A two-helix minibinder against a poppy major latex protein

The surface this binder covers is mostly a stretch of beta sheet, where hydrophobic side chains lie among lysines and acidic residues, with loops at its edge. It belongs to a Bet v I/major latex protein domain-containing protein from Papaver. All structures and binding effects described here are computed, and none has been measured.

Target sequence: MAQIHKLDVEYKAKCSAEKLYTMMTRDAPKLPNYAPQTINKCQVLPGDGEVRLGSIFVWDYVLGDKPSCVITKVKITAVDHKNMSLTYTVFEGHLTGDYPSFANMLAIIPTQRNGNNNCLVKWSAQYEKANEDVPEPTYFMKMLEDFTKELDTNLLKKE

The starting binder has 65 residues: SEEDRELRRFIEENLRYSEVYLEEAEEALRNSPGSLSRDQRDFIESSAEHSREFIEYAREYLRRN

Here is the predicted structure of the unmutated complex.
């Protein structure tokens, strides 16, 4: 059995969980309007506004210190709308060379404090490495954290 | 080696997904001319080209390995 690696990042968001989850599902093609420093383009297929098992996301994003943007294609391999979670499995893009198997799980967990509709956004990566010398994908996880912060900040402003 | 067989399996799986994506992307370009902005169309065209490049690579890899 190949060794499975994990990395996790969390972000305490000020937006409601439902608002963030809607942006990640129905409204995901609008993400460049709300996270323009991280996301250049986001396409969802089918384009009917319903994210389901087998939905395809095409991301064009800035990856940390990389000199150019990258395109990554993922397929939704798990979805639980009730608990606001999605699993994105990478099938095309920069990550597939170093990480033949790479999946990200998003979970958005409501956290109510002092009457605020805050939430915790969790990103978990599970992956296999092509060889032992492949570095951990901390750069990618940092991009996910930066994306989440930008989205949260701009959603609060554009309400 | 075992690592080579596992890499081959992943390339086969990813190839199938990229082929599905390309078919869907080309269909979207054909059948939704009025529903796509210029920027959306340009992005889909660029993304489809990336898939064509990967598909070519993956097919060659599988033929040689």
């Amino acid at each position: 059995m190949a060794q499975i690696h994990k990395l996790d990042v969390e972000y305490k968001a000020k937006c409601s969980a439902e608002k963030l989850y809607t942006m990640m599902t129905r409204d995901a093609p609008k993400l460049p309007n709300y996270a323009p420093q991280t996301i250049n383009k986001c396409q969802v297929l089918p384009g009917d506004g319903e994210v389901r098992l087998g939905s395809i996301f095409v991301w064009d994003y800035v990856l940390g210190d990389k000199p150019s943007c990258v395109i990554t294609k993922v397929k939704i391999t798990a979805v639980d709308h009730k608990n606001m979670s999605l699993t994105y499995t990478v099938f095309e893009g920069h990550l597939t060379g170093d990480y033949p198997s790479f999946a990200n799980m998003l979970a958005i967990i409501p956290t109510q404090r002092n009457g605020n509709n805050n939430c915790l956004v969790k990103w978990s990566a599970q992956y296999e490495k092509a060889n032992e010398d492949v570095p951990e994908p901390t750069y990618f996880m940092k991009m996910l954290e930066d994306f989440t912060k930008e989205l949260d900040t701009n959603l609060l402003k554009k309400e | 080696s075992e690592e080579d067989r596992e890499l081959r399996r992943f390339i086969e799986e990813n190839l199938r997904y990229s082929e599905v994506y390309l078919e869907e992307a080309e269909e979207a370009l054909r059948n939704s001319p009025g529903s796509l902005s210029r920027d959306q169309r340009d992005f889909i065209e660029s993304s489809a080209e990336h898939s064509r490049e990967f598909i070519e690579y993956a097919r060659e890899y599988l033929r040689r390995n």

Its first helix runs from the target's Pro100 and Glu128, across Phe91, to Leu45 and Val58. Its second helix returns over the target's Lys41, Ile71, Lys73 and Glu92. Each variant is made from the running best, initially this design, and compared with it. Edits are always to the binder.

The Tyr21→Asn substitution is predicted to reduce affinity for the target sharply. In the first helix, Tyr21 hydrogen-bonds to the target's Gln43 and rests against Leu45, Val58 and Lys73. With asparagine, no reliable bound arrangement emerges. Asparagine can hydrogen-bond, but it probably lacks the reach and the broad nonpolar face this patch needs. Tyr21 stays.

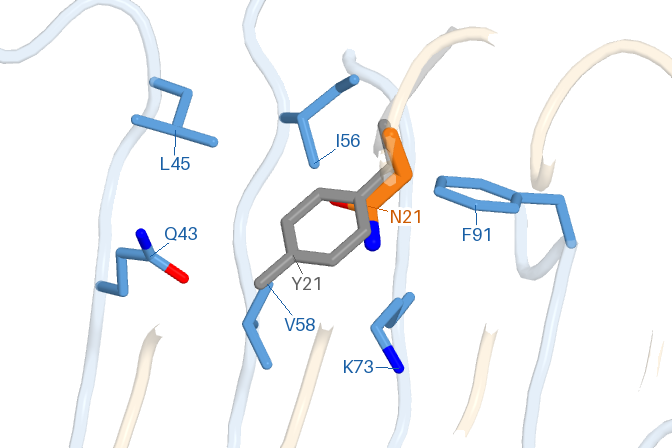
Tyr21→Asn, overlaid on the earlier pose near Gln43, Leu45, Val58 and Lys73, with the old side chain gray, the new one orange and target residues blue. In every panel, a dashed line is a polar contact in that particular model; the text goes by what most predictions agree on, which may be fewer bonds.

Glu24→Asp with Asp39→Asn on the binder: predicted binding is far down against the running best. Glu24, in the first helix, only grazes the target's Leu45, and Asp39, in the second, grazes Lys41. The variant cannot be placed with confidence. Removing a negative charge near a lysine may cost something, but such light contacts hardly explain the loss. Both edits are dropped.

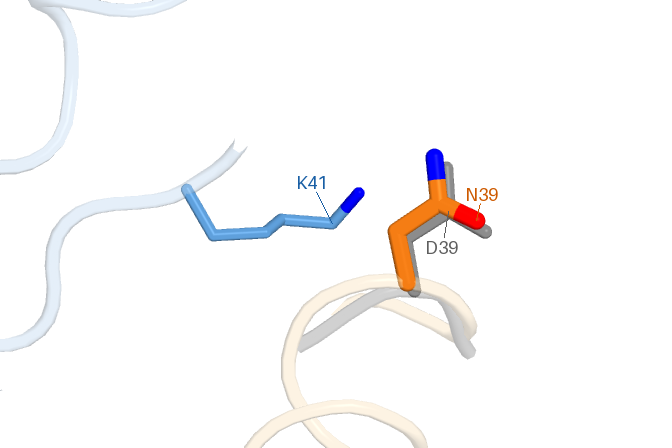
Asp39→Asn, overlaid on the earlier pose beside the target's Lys41.

Of the running best and the Glu3→Arg, Ser46→Tyr variant, the better predicted binder is the variant, by a wide margin. Glu3 has no lasting contact, whereas Arg3 forms a salt bridge with the target's Glu128 and a hydrogen bond to the backbone of Lys129. On the second helix, Ser46 hardly reaches the target's Ile71, but Tyr46 lies against it. The binder's Ser18 also gains contact with Phe91. Complementary charge and added nonpolar contact could both help, and the pair is carried forward.

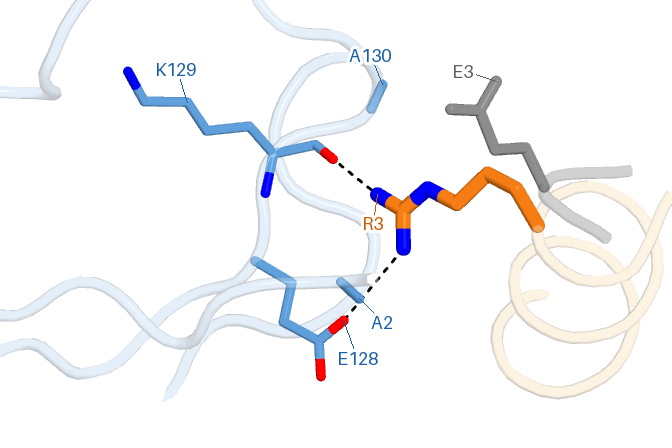
Glu3→Arg with the target's Glu128, Lys129 and Ala130.

Next come Glu6→Pro and Ser47→Glu. The computed verdict: a large loss. Ser47 hydrogen-bonds to the target's Lys73, and Glu47 keeps a backbone hydrogen bond there while adding a salt bridge and packing against Ile71. Pro6 removes a negative charge near the target's Glu128, and the binder's Arg9 now pairs with that glutamate. Yet the binder's Leu7 leaves Pro100, and its Phe10 trades Ser101 and Glu128 for Thr96. Proline lacks the amide hydrogen that helices rely on, so it may distort this end, though Glu47 could share the blame. New salt bridges do not guarantee a gain, and neither edit is kept.

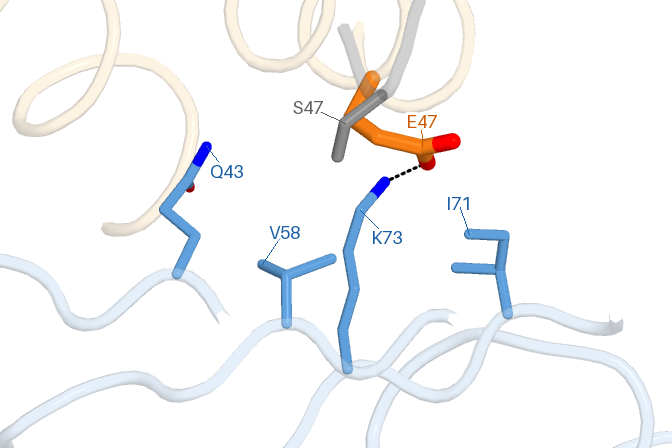
Ser47→Glu with the target's Gln43, Val58, Ile71 and Lys73.

A look at Tyr21→Trp with Asp39→Glu: the pair is predicted to hurt binding badly. In the running best, Tyr21 also reaches the target's Ile56 and Phe91, and Asp39 forms a salt bridge with Lys41. The variant has no dependable pose. Both edits preserve chemical class while adding size, so crowding is plausible, but either could be responsible. Both are discarded.

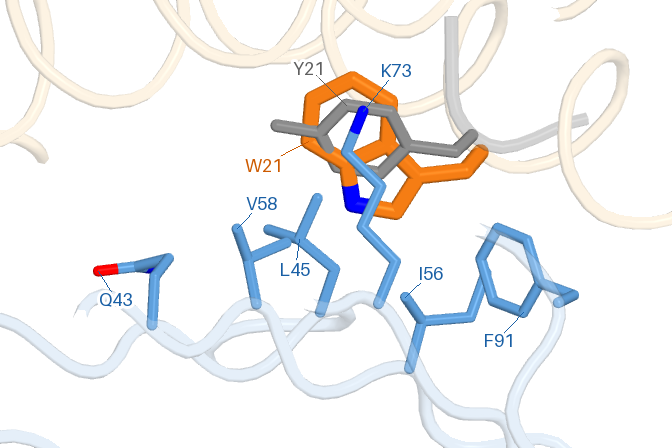
Tyr21→Trp among the target's Gln43, Leu45, Ile56, Val58, Lys73 and Phe91.

For Arg3→Tyr together with Phe43→Trp, predicted binding improves. Tyr3 gives up the arginine's links to the target's Glu128 and Lys129 and hydrogen-bonds to the backbone of Ala130. In the second helix, Trp43 covers Lys41, Gln43, Val58 and Asp60 of the target, as phenylalanine does, and adds a hydrogen bond to Asp60. An indole offers both a flat face and an NH donor, which should suit this mixed patch, although its contribution is not isolated. This variant becomes the running best.

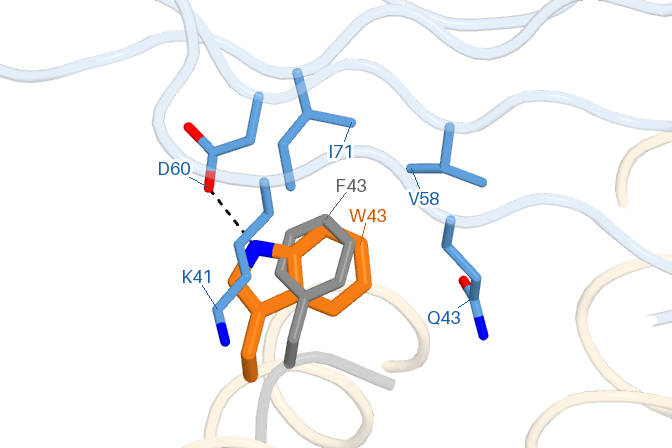
Phe43→Trp with the target's Lys41, Gln43, Val58 and Asp60.

The Phe54→Tyr substitution enhances predicted affinity for the target. Both rings sit against the target's Glu92 from the second helix, so the contacts do not explain the gain. A hydroxyl may simply be more comfortable at a polar, partly exposed edge. Tyr54 is carried forward.

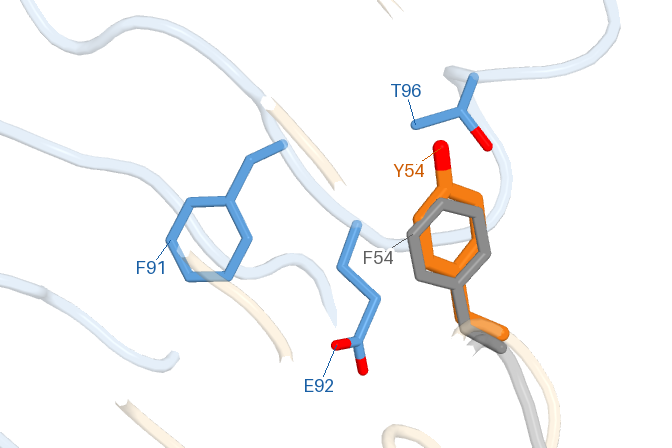
Phe54→Tyr near the target's Phe91, Glu92 and Thr96.

Phe10→Leu with Glu13→Asn on the binder: modelled binding falls far below the running best. In the first helix, Phe10 lies on the target's Pro100, Ser101 and Glu128, while Glu13 packs against Lys75 and forms a salt bridge with it. The variant binds in a different pose, with Leu10 against the target's Leu63 and Tyr139, and Asn13 hydrogen-bonded to Asp98. These contacts replace the original ones, and both edits are set aside.

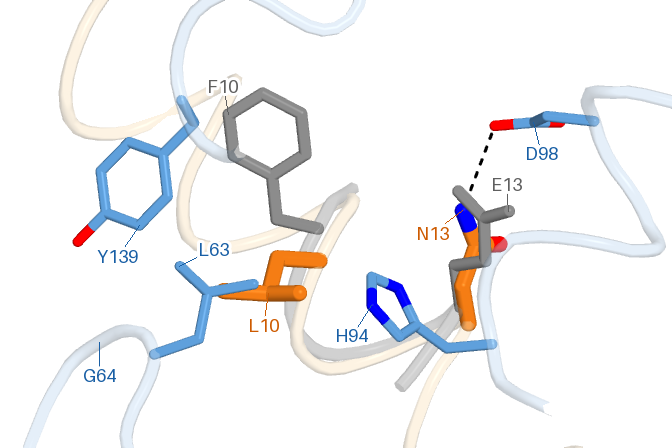
Phe10→Leu and Glu13→Asn, with the old binder overlaid on the new pose near Leu63, Asp98 and Tyr139.

Between the running best and the Ser51→Glu variant, the predictions strongly favor the running best. From the second helix, Ser51 hydrogen-bonds to both Lys73 and Glu92 of the target. Glu51 yields no trustworthy pose. A small hydroxyl can donate and accept hydrogen bonds between opposite charges, whereas glutamate probably crowds the spot and repels Glu92. Ser51 remains.

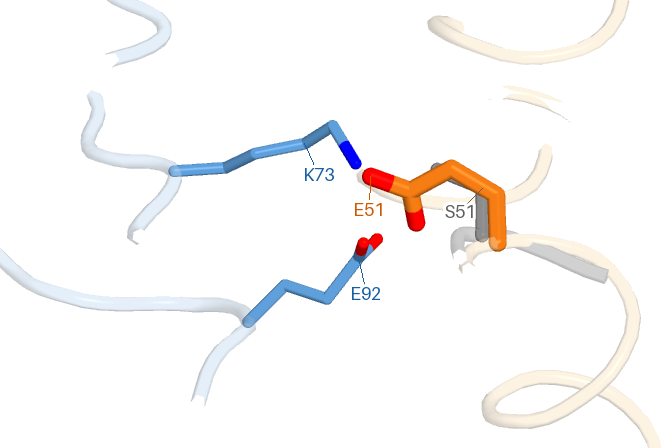
Ser51→Glu, overlaid on the earlier pose beside Lys73 and Glu92.

Now Glu13→Asn is tried alone. The computed verdict: a large loss. The salt bridge to the target's Lys75 disappears, the pose changes, and Asn13 again bonds to Asp98. This edit is therefore enough to produce a shift without Leu10, which suggests that the Glu13 charge pair helps hold the helix in register. The glutamate stays.

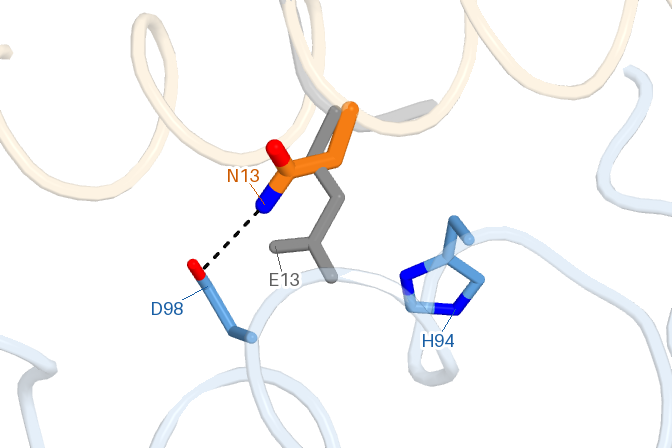
Glu13→Asn, with the old binder overlaid on the new pose near His94 and Asp98.

A check of Glu13→Ser with Tyr46→Phe: the combination is expected to hurt binding greatly. No convincing pose is found. Serine cannot replace the salt bridge to the target's Lys75, while phenylalanine retains the kind of ring that Tyr46 sets against Ile71. Given the asparagine result, position 13 is the likelier cause, though Phe46 is not cleared. Neither is adopted.

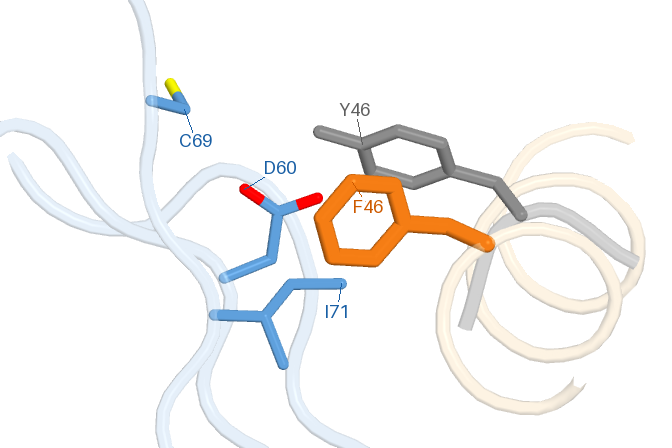
Tyr46→Phe, overlaid on the earlier pose near Asp60, Cys69 and Ile71.

With Tyr21→Glu and Ser47→Asp, predicted binding worsens greatly. The original residues both touch the target's Lys73, so acids might look attractive, but the variant finds no settled position. Glu21 would put a charge against Leu45 and Val58 in place of a ring, and Asp47 may fit less well than serine's hydroxyl. The running best is unchanged.

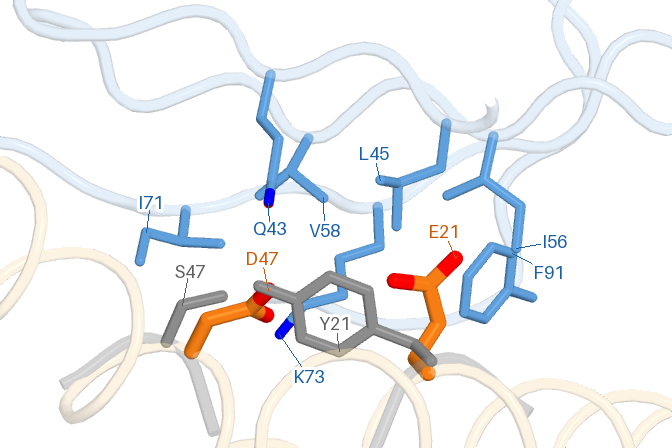
Tyr21→Glu and Ser47→Asp, overlaid on the earlier pose near Leu45, Val58, Ile71 and Lys73.

The Ser18→Ala, Tyr21→His and Trp43→Tyr substitutions together reduce predicted affinity steeply. Alanine lacks the hydroxyl that Ser18 offers to the target's Glu92. Histidine is shorter and more polar than Tyr21, and tyrosine may not reproduce the indole's bond to the target's Asp60. With no reliable pose, the loss cannot be divided among them, and all are dropped.

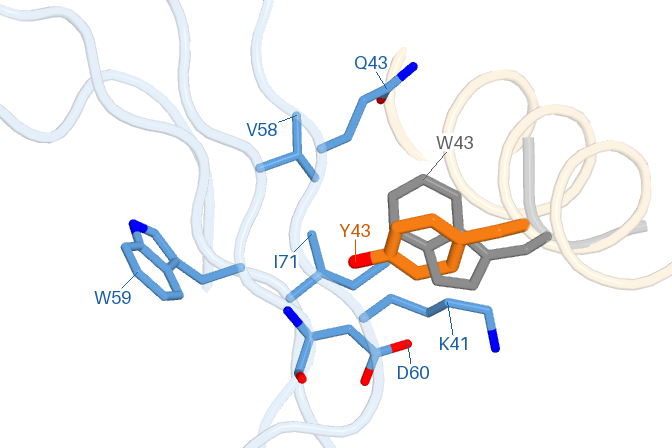
Trp43→Tyr, overlaid on the earlier pose near Lys41, Gln43, Val58 and Asp60.

Glu6→Asp with Asn14→Glu on the binder: computed binding is well down, by a large margin. In the first helix, Glu6 sits near the target's like-charged Glu128, and Asn14 rests on Phe91. The variant's placement is uncertain. Aspartate keeps the repulsive charge and favors helices less, while Glu14 would bring a charge onto an aromatic surface. Either might hurt, and neither is retained.

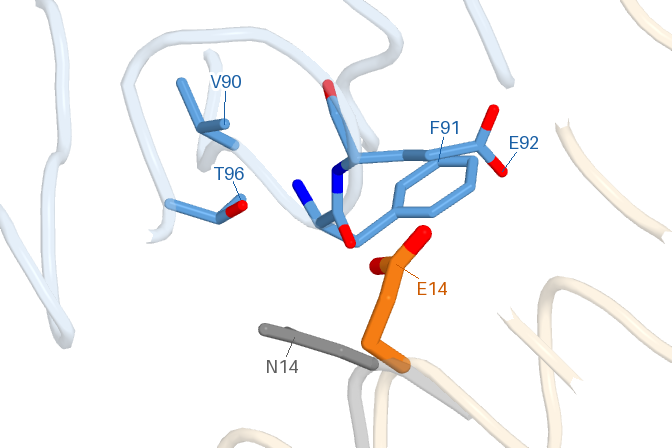
Asn14→Glu, overlaid on the earlier pose near Val90, Phe91, Glu92 and Thr96.

Of the running best and the Tyr3→Arg, Phe10→Tyr, Glu24→Trp variant, the better predicted binder is the variant. Tyr3 only brushes the target's Pro100 and Ala130 by now, and Arg3 restores the salt bridge to Glu128 and the backbone bond to Lys129. Tyr10 keeps the packing against Pro100, Ser101 and Glu128 and adds a hydrogen bond to Glu128. Trp24 covers the target's Gln43 and Leu45, where glutamate scarcely reached Leu45. Each edit adds contact, so the credit belongs to the set, which is carried forward.

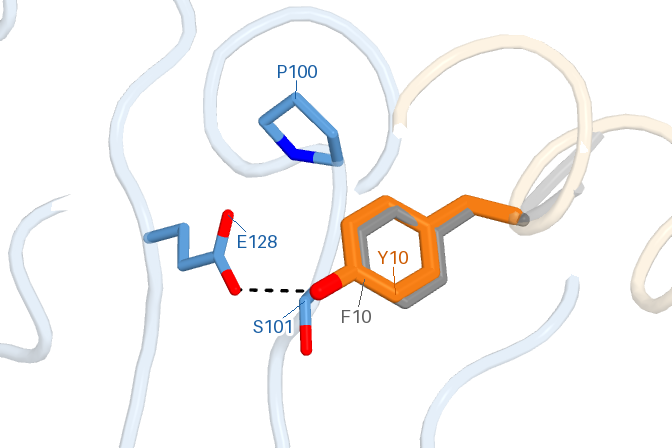
Phe10→Tyr with the target's Pro100, Ser101 and Glu128.

Next are Tyr10→Met and Glu13→Arg. The computed verdict: a loss. Met10 still touches the target's Pro100 and Ser101 but loses Glu128. Arg13 gives up Lys75, which it would be expected to repel, and only skims Thr89 and Pro100. The binder's Ser18 gains contact with Phe91, but Tyr17 loses Ile56 and Tyr21 no longer packs against Gln43. The missing polar links at both edited positions plausibly account for the decline, and the edits are dropped.

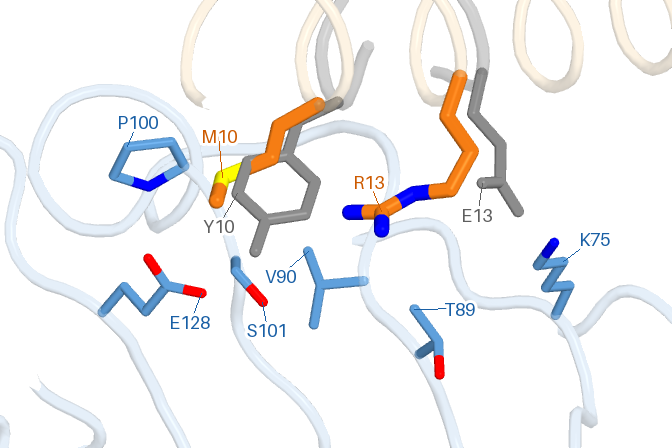
Tyr10→Met and Glu13→Arg near the target's Lys75, Thr89, Pro100, Ser101 and Glu128.

A look at Tyr17→Ile: it seems binding-neutral in the prediction. In the first helix, Ile17 keeps the tyrosine's contacts with the target's Lys75 and Phe91 but misses Ile56. The binder's Ser18 gains Phe91 and its His50 hydrogen-bonds to Glu92, while Glu13 packs less against Lys75 and Arg16 comes near that like charge. These shifts may cancel, and Tyr17 is retained.

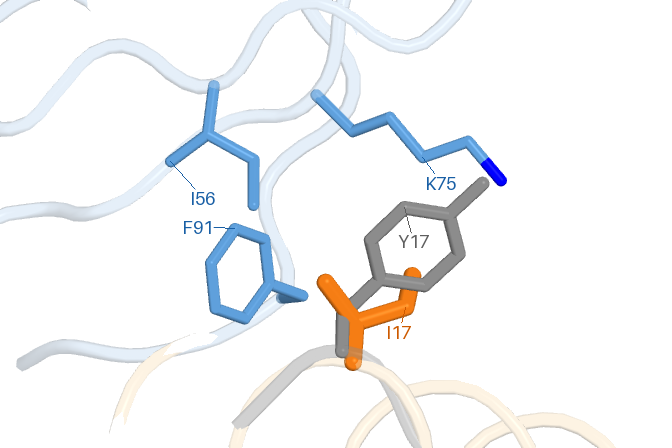
Tyr17→Ile with the target's Ile56, Lys75 and Phe91.

The overall best design carries Glu3→Arg, Phe10→Tyr, Glu24→Trp, Phe43→Trp, Ser46→Tyr and Phe54→Tyr. It is predicted to bind far better than the start, with a confidently modelled interface.

Final sequence: SERDRELRRYIEENLRYSEVYLEWAEEALRNSPGSLSRDQRDWIEYSAEHSREYIEYAREYLRRN

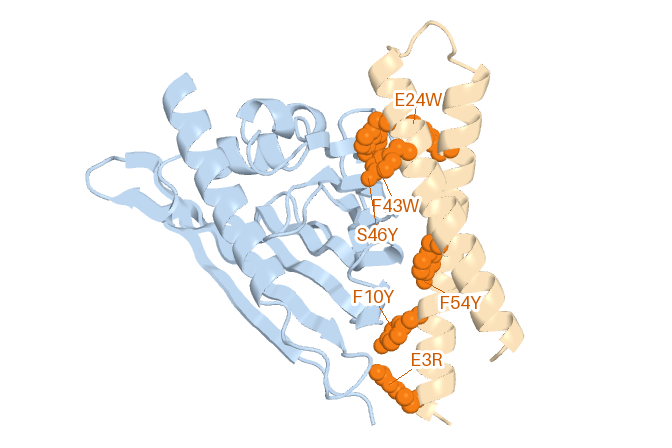
The whole final complex, with the target pale blue, the binder pale orange and the side chains that differ from the start shown as orange spheres.

The predictions favor a binder that lays rings across this target and pairs them with well-placed polar groups. The clearest needs, supported by single edits, are Tyr21 over the target's Leu45, Val58 and Lys73, an acidic Glu13 facing Lys75, and a small Ser51 between Lys73 and Glu92. Tyrosine is also preferred to phenylalanine at binder position 54, while position 17 accepts either tyrosine or isoleucine.

Support for the rest comes from combined edits. The predictions favor Arg3 and Tyr10 at the target's Glu128, Trp24 over Leu45, Trp43 bonding to Asp60, and Tyr46 on Ile71. They weigh against replacing Tyr21, removing or reversing the charge at position 13, and putting glutamate at position 51. Less certainly, they discourage proline in the first helix and acids at positions 14 and 47, even where a target lysine appears to offer a partner.